# Side-chain chemistry of a minibinder against an XRE family regulator

A helical surface rich in leucine poses a chemical problem: a binder must cover hydrocarbon while accommodating the polar side chains and backbone groups around it. The target here, an XRE family transcriptional regulator from an Elusimicrobiota bacterium, presented such a surface.

Target sequence, possibly a single domain: MDTLAGQVGKNIRRYRMARRLSQEQLSERVDIHYTFLGHIERGNRLPSLNTLCRLAQALRVPISAFLKGISQTVPHLDP

Starting minibinder, 94 residues: MSKSEELIEAAKAFFKRLKEVAPDDPLIDSLADFVIEVFKNHPKESGELLLQLVKEYKKEIKKNPKLKKDVRKLLKLAKGLSEEEKKEIKEVLK

Predicted structure:
Amino acid sequence: MDTLAGQVGKNIRRYRMARRLSQEQLSERVDIHYTFLGHIERGNRLPSLNTLCRLAQALRVPISAFLKGISQTVPHLDP
Amino acid sequence: MSKSEELIEAAKAFFKRLKEVAPDDPLIDSLADFVIEVFKNHPKESGELLLQLVKEYKKEIKKNPKLKKDVRKLLKLAKGLSEEEKKEIKEVLK
């Protein structure tokens, strides 16, 4: 059973890696501590809607992309 | 209609009205897609997401009695809200 936090976290990690960003680099861009980003990606924490919007903007995806299936390896990236 | 279907329909009505009152907000369509998908697949998380949505659009909700009505319906249907969180939402609805 995938939790919402687990599904969102896995997709955030996949998009971050597709952008070739470290956790430190992404967390700096969205103004959160990198350990918090680590918790988000592991599914330990669901971020606030504001944080989700900032992550989506930094990764250049719509926020709903964080709900896509976990096996996607090449996400659609908007310029 | 099941409670899950009622929740989804109430969310659609809320976002339709929100777009009418804030037509220049570019995030409403993306947020609607996200919120509705969460309500479909993760209904136990619906209360937490409702609280976040109310915080984001507090000003629009406070100014519009029809949006307040939409939020009251969502509050009845959402799951997982603490009593403190319910009070927080109710304060916006005053």

All structures and effects came from computational assessment of the interface, and none from experiment. Initially, the binder's helix 2 lay against target Leu49, Leu52, Cys53, Ile63, Ser64 and Leu67, the following loop met target Leu4 and Gln7, and helix 3 reached target Leu46, Ser48 and Leu49. Each variant carried binder edits made on the best design so far, the incumbent, and was compared with it.

## The helical face and its edges

The variant p.Glu37Tyr + p.Glu45Gly was less likely to bind, by the model, than the starting design. In helix 2, Tyr37 kept the contact with target Leu67 and added a hydrogen bond to target Gln7, but Gly45 in the loop no longer touched target Leu4. That loss, or glycine's flexibility, may have outweighed the gains.

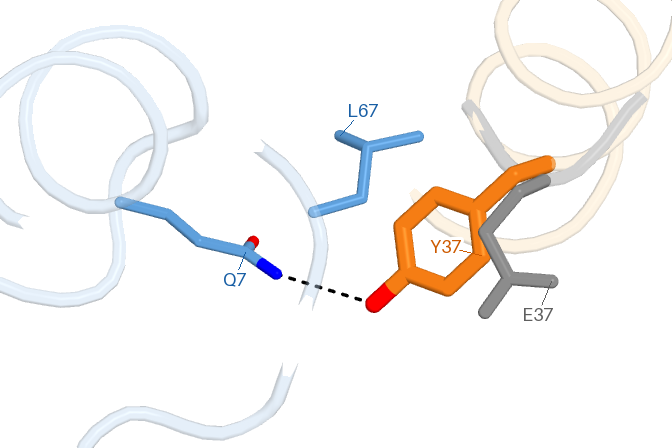
The edit p.Glu37Tyr beside target Gln7 and Leu67, with the old side chain gray, the new one orange and target residues blue. These views use one predicted model apiece and draw its polar contacts as dashes; only those that persist from model to model count as bonds in the text.

With p.Ser30Pro + p.Leu49Lys, predicted binding became far less likely. Binder Ser30 and Leu49 had only grazed target Ile63 and Leu49, respectively, yet the variant could not be placed reliably. Proline may have distorted helix 2, and lysine may have brought charge into nonpolar surroundings.

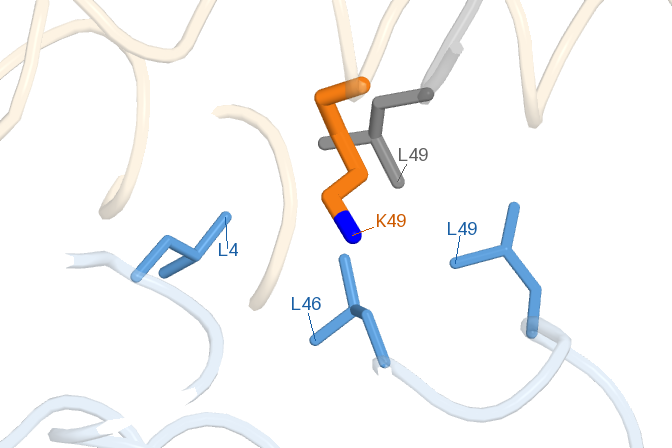
The edit p.Leu49Lys with target Leu4, Leu46 and Leu49.

The model judged p.Leu31Met + p.Phe34Ala far less likely to bind. Binder Leu31 had covered target Leu49 and Cys53, while Phe34 had spanned target Leu52, Ile63, Ser64 and Leu67. No dependable complex emerged, plausibly because removing the ring hollowed out the interface.

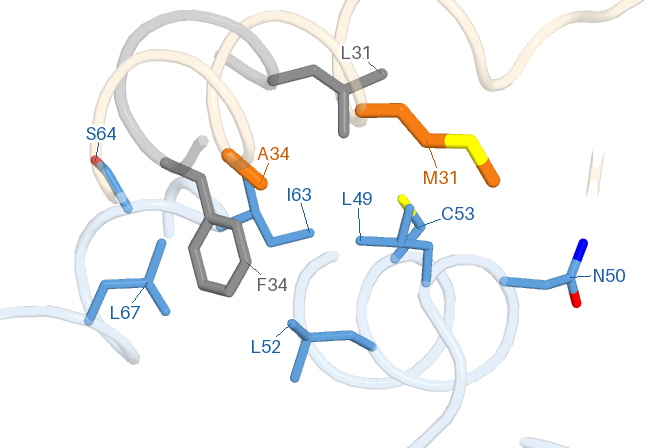
The edits p.Leu31Met + p.Phe34Ala with target Leu49, Leu52, Cys53, Ile63 and Leu67.

In helix 3, p.Gln52Phe + p.Leu53Ala made binding much less likely in the prediction. Binder Gln52 had rested on target Ser48 and Leu49, with binder Leu53 brushing the latter. The variant's placement was uncertain, so contacts could not show which edit mattered.

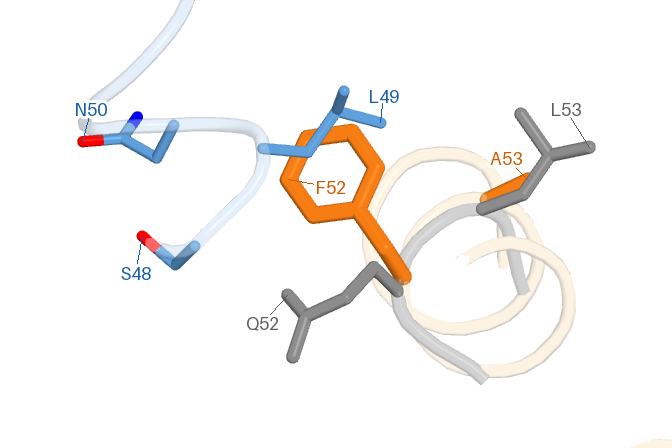
The edits p.Gln52Phe + p.Leu53Ala, laid onto the earlier design's pose, with target Ser48, Leu49 and Asn50.

The variant p.Leu31Ile + p.Glu56Gln was more likely to bind, by the model, and became the incumbent. Ile31 kept target Cys53 but gave up target Leu49, which was now met by binder Phe34 and by Gln56, whose predecessor had made no stable contact. A neutral amide probably suited that leucine better than a carboxylate, although neither edit was tested alone.

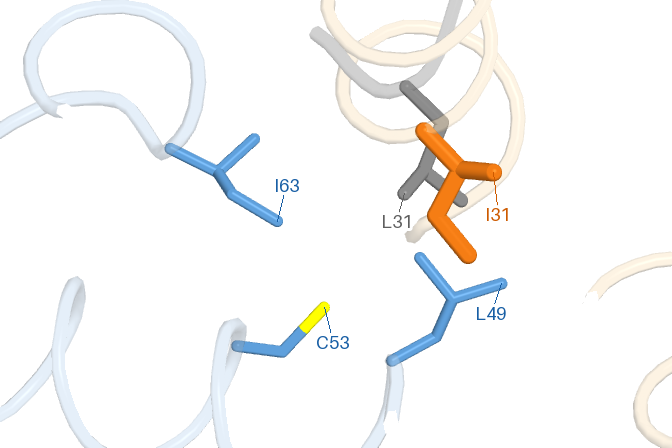
The edit p.Leu31Ile with target Leu49, Cys53 and Ile63.

## The loop and the neighbouring hydrophobic patch

Computed binding was far less likely for p.Phe34Leu + p.His42Asp. Binder Phe34 had touched target Leu49, Leu52, Ile63 and Leu67, and His42 had lain on target Leu4 while hydrogen-bonding to target Gln7. No trustworthy arrangement remained, perhaps because leucine underfilled the patch or aspartate put charge beside hydrocarbon.

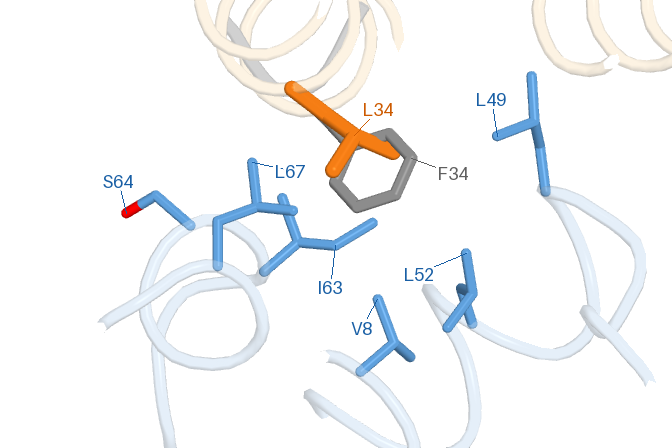
The edit p.Phe34Leu with target Leu49, Leu52, Ile63 and Leu67.

The pair p.His42Tyr + p.Leu49Phe left the modelled likelihood of binding about the same and was not kept. Tyr42 traded the hydrogen bond to target Gln7 for one to the backbone of target Asp2, and covered target Met1, Thr3 and Leu4. Binder residue 49 moved from target Leu49 to target Leu4, Leu46 and Leu52. Contacts lost by binder Val38 and Glu45 may have offset these gains.

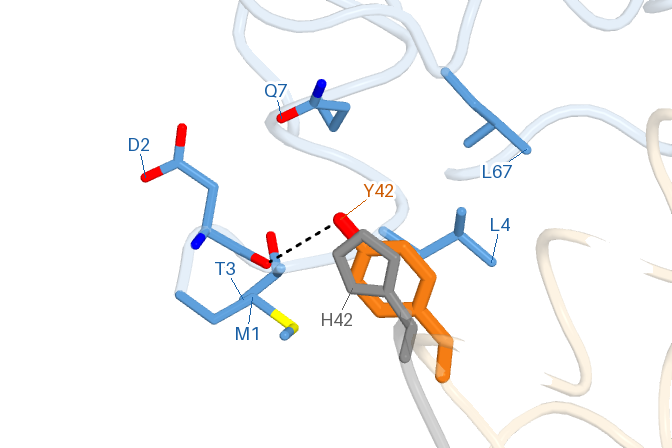
The edit p.His42Tyr with target Met1, Asp2, Thr3, Leu4 and Gln7.

By the model, p.His42Glu + p.Gln56Met was far less likely to bind. Glu42 still touched target Leu4 but lost the bond to target Gln7, while Met56 stayed on target Leu49. Binder Glu45 also lost its bond to the backbone of target Leu4, suggesting that another acid unsettled the loop.

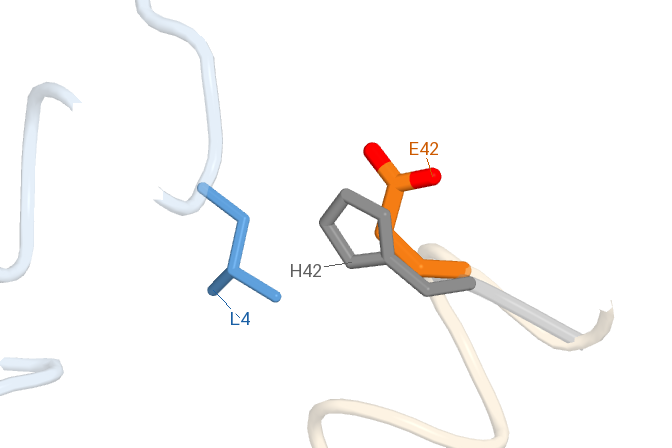
The edit p.His42Glu beside target Leu4, with the old binder laid onto the new pose.

For p.Phe34Thr + p.Leu49Tyr, the predicted chance of binding fell sharply. Both original residues had touched target Leu49, and the variant had no reliable placement. Small, polar threonine probably could not replace the ring's broad nonpolar surface, though tyrosine may also have contributed.

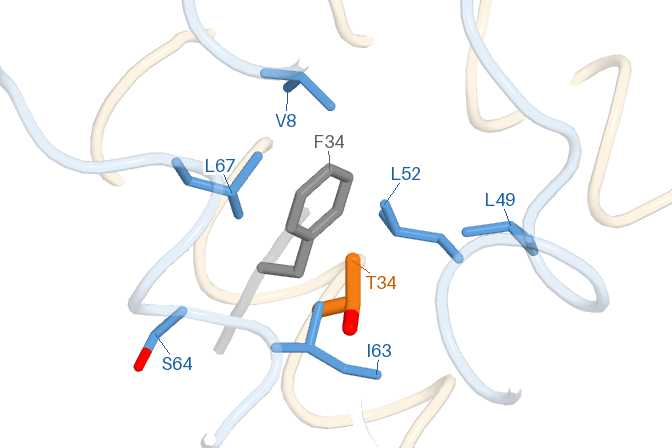
The edit p.Phe34Thr with target Leu49, Leu52, Ile63 and Leu67.

## The polar rim

The variant p.Glu45Met + p.Gln52Glu was computed to be far less likely to bind. Both positions kept their packing but lost backbone hydrogen bonds, residue 45 to target Leu4 and residue 52 to target Leu49. Binder His42 also left target Leu4 and Gln7. Methionine accepts hydrogen bonds poorly and charged glutamate cannot donate them, which may explain the decline.

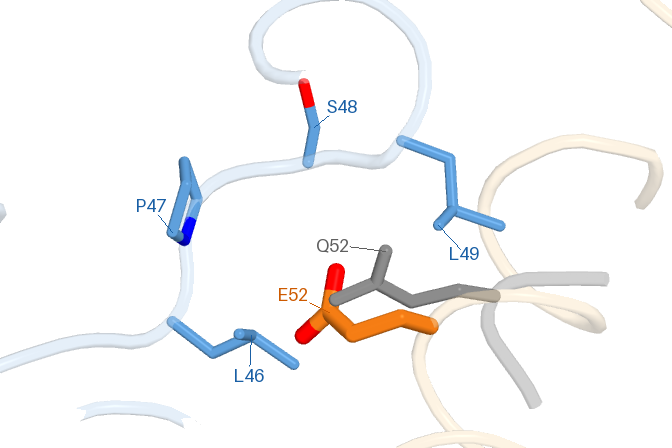
The edit p.Gln52Glu with target Leu46, Pro47, Ser48 and Leu49.

With p.His42Phe + p.Gln52Arg, the design was more likely to bind, by the model, and both edits were carried forward. Phe42 gave up histidine's hydrogen bond but lay across target Thr3, Leu4 and Gln7. Arg52 replaced the backbone bond to target Leu49 with bonds to the backbone of target Leu46 and Pro47, while resting on both leucines. Arginine's long stem and hydrogen-donating tip seemed suited to this target loop, although its contribution was not isolated.

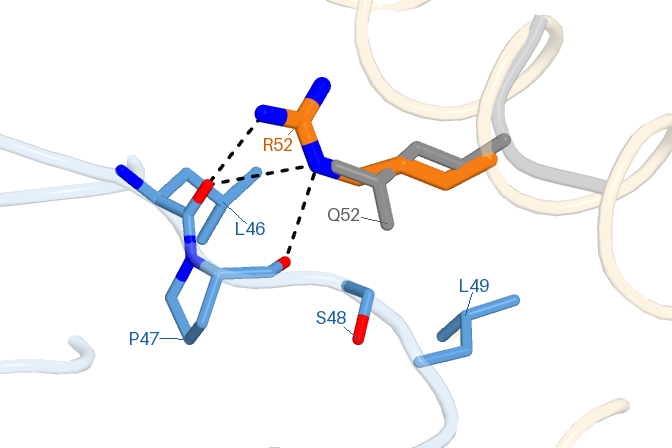
The edit p.Gln52Arg with target Leu46, Pro47, Ser48 and Leu49.

The pair p.Glu37Arg + p.Lys55Arg raised the predicted likelihood of binding and gave a new incumbent. Residue 37 touched target Leu67 before and after, and residue 55 made no lasting contact in either form. Binder Asp33 gained a hydrogen bond to target Ser64, possibly because arginine one turn away steadied it where glutamate had repelled it.

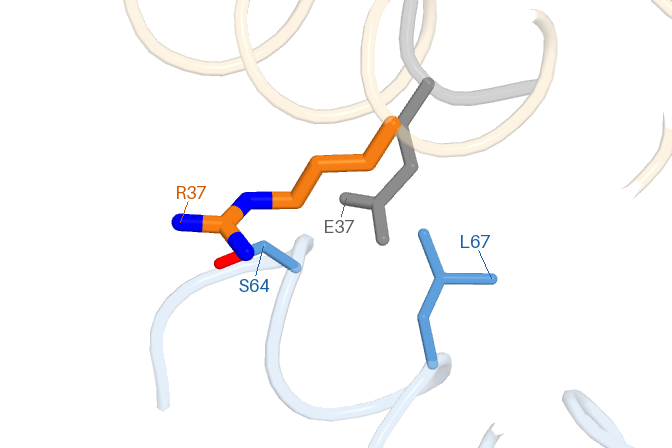
The edit p.Glu37Arg with target Ser64 and Leu67.

The model found p.Arg37Glu + p.Lys40Glu less likely to bind. Glu37 retained target Leu67 and residue 40 remained out of contact, but binder Asp33 lost its bond to target Ser64. This supported a role for Arg37, although the second added acid confounded the comparison.

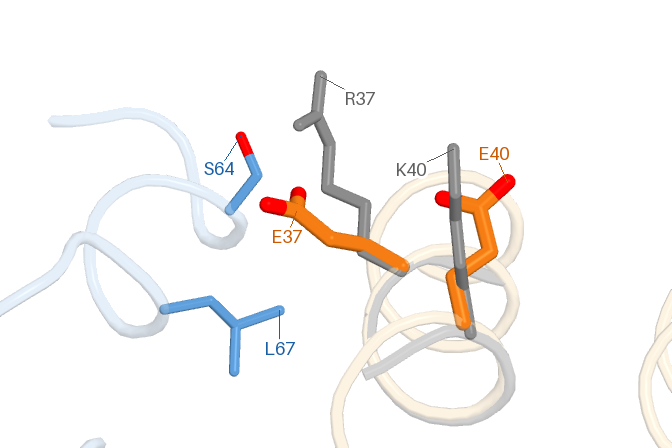
The edits p.Arg37Glu + p.Lys40Glu with target Ser64 and Leu67.

After p.Asp33Asn + p.Phe42Leu, predicted binding was about equally likely, and the incumbent stayed. Asn33 only skimmed target Ser64, and binder Glu45 lost its backbone bond, so neither hydrogen bond appeared indispensable. Leu42 kept target Leu4 and exchanged target Thr3 and Gln7 for target Ile70, suggesting that nonpolar bulk could serve without a ring.

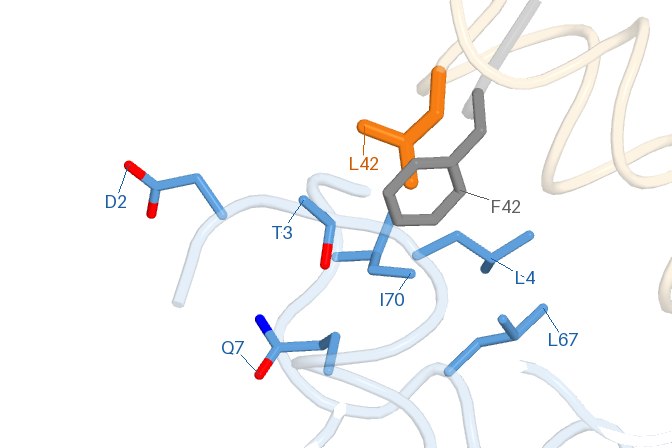
The edit p.Phe42Leu with target Thr3, Leu4, Gln7 and Ile70.

## Around target Leu49

The variant p.Phe34Ile + p.Lys44Asn was far less likely to bind, by the model. Ile34 reached target Ile63 and Leu67 but no longer target Leu49 or Leu52, and binder Gln56 also lost target Leu49. Since residue 44 had no stable contact in either form, isoleucine's shorter reach was the likelier cause.

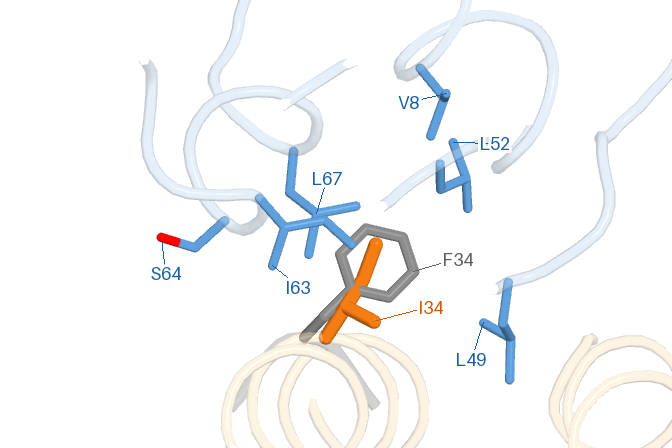
The edit p.Phe34Ile with target Leu49, Leu52, Ile63 and Leu67.

Modelled binding became less likely with p.Glu45Met + p.Gln56Leu. The new side chains still touched target Leu4 and Leu49, respectively, but forfeited hydrogen bonds to the backbone of target Leu4 and Asn50. The binder shifted, and new bonds from its Arg37 to the backbone of target Ile70 and Ser71 apparently did not compensate.

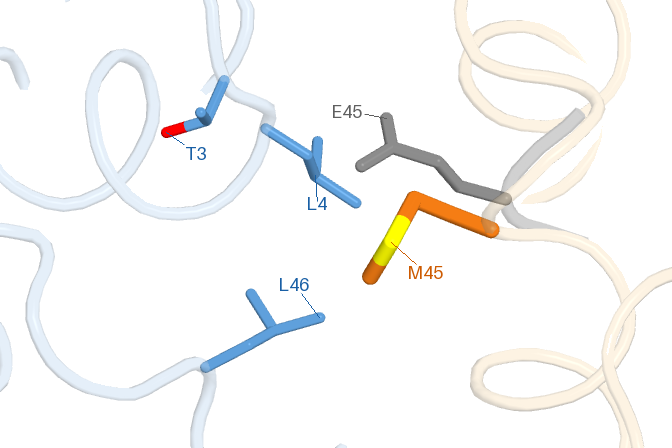
The edit p.Glu45Met with target Thr3, Leu4 and Leu46.

The pair p.Arg52Tyr + p.Leu53Ala greatly lowered the computed chance of binding. Tyr52 kept the backbone bond to target Leu46 but not that to target Pro47, and Ala53 scarcely reached target Leu49, which leucine had covered. Binder Gln56 lost its bond to target Asn50, suggesting a general loosening along helix 3.

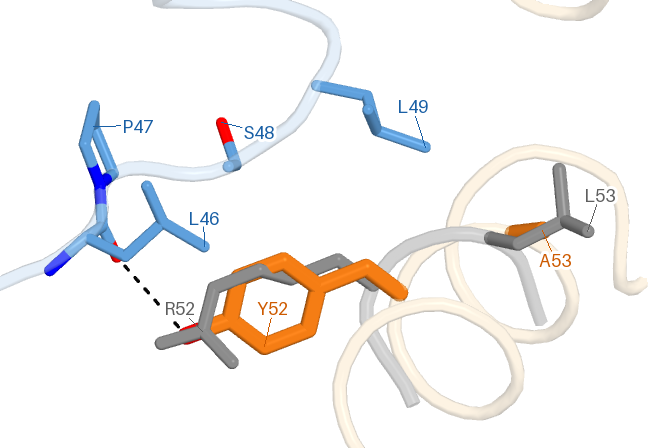
The edits p.Arg52Tyr + p.Leu53Ala with target Leu46, Pro47, Ser48 and Leu49.

The variant p.Phe42Asn + p.Arg52Ile was predicted to be far less likely to bind. It lacked both the ring over target Leu4 and the donor group that had bonded to target Leu46 and Pro47. No credible complex was obtained, and either loss could have been responsible.

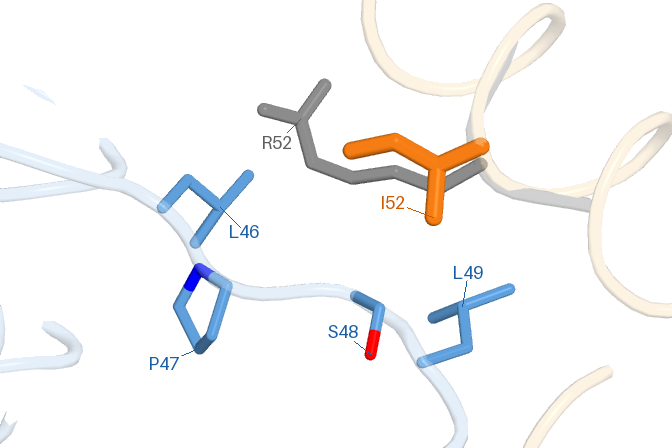
The edit p.Arg52Ile with target Leu46, Pro47, Ser48 and Leu49.

## The whole interface

The best design carried p.Leu31Ile + p.Glu37Arg + p.His42Phe + p.Gln52Arg + p.Lys55Arg + p.Glu56Gln. By the model, it was far more likely to bind than the starting design, and its interface was predicted with confidence.

Final sequence: MSKSEELIEAAKAFFKRLKEVAPDDPLIDSIADFVIRVFKNFPKESGELLLRLVRQYKKEIKKNPKLKKDVRKLLKLAKGLSEEEKKEIKEVLK

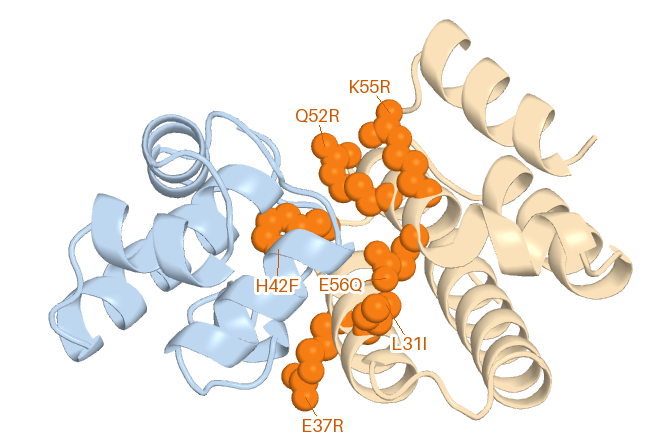
The final complex, with the target pale blue, the binder pale orange and side chains differing from the start as orange spheres.

The predictions favored a hydrophobic centre built on binder Phe34, spanning target Leu49, Leu52, Ile63 and Leu67 and flanked by binder Leu27, Ile31, Val38 and Leu53. At binder position 42, they favored a ring or leucine over target Leu4. Around this centre, they preferred side chains that both packed and bonded to the target's backbone, namely binder Glu45, Arg52 and Gln56, along with arginine over glutamate at position 37.

Because edits came in pairs, each preference remained an inference. On the binder, the predictions argued against smaller residues at 34, acids or asparagine at 42, glycine or methionine at 45, acidic or hydrophobic replacements at 52, alanine at 53, nonpolar residues at 56, and proline at 30 combined with lysine at 49.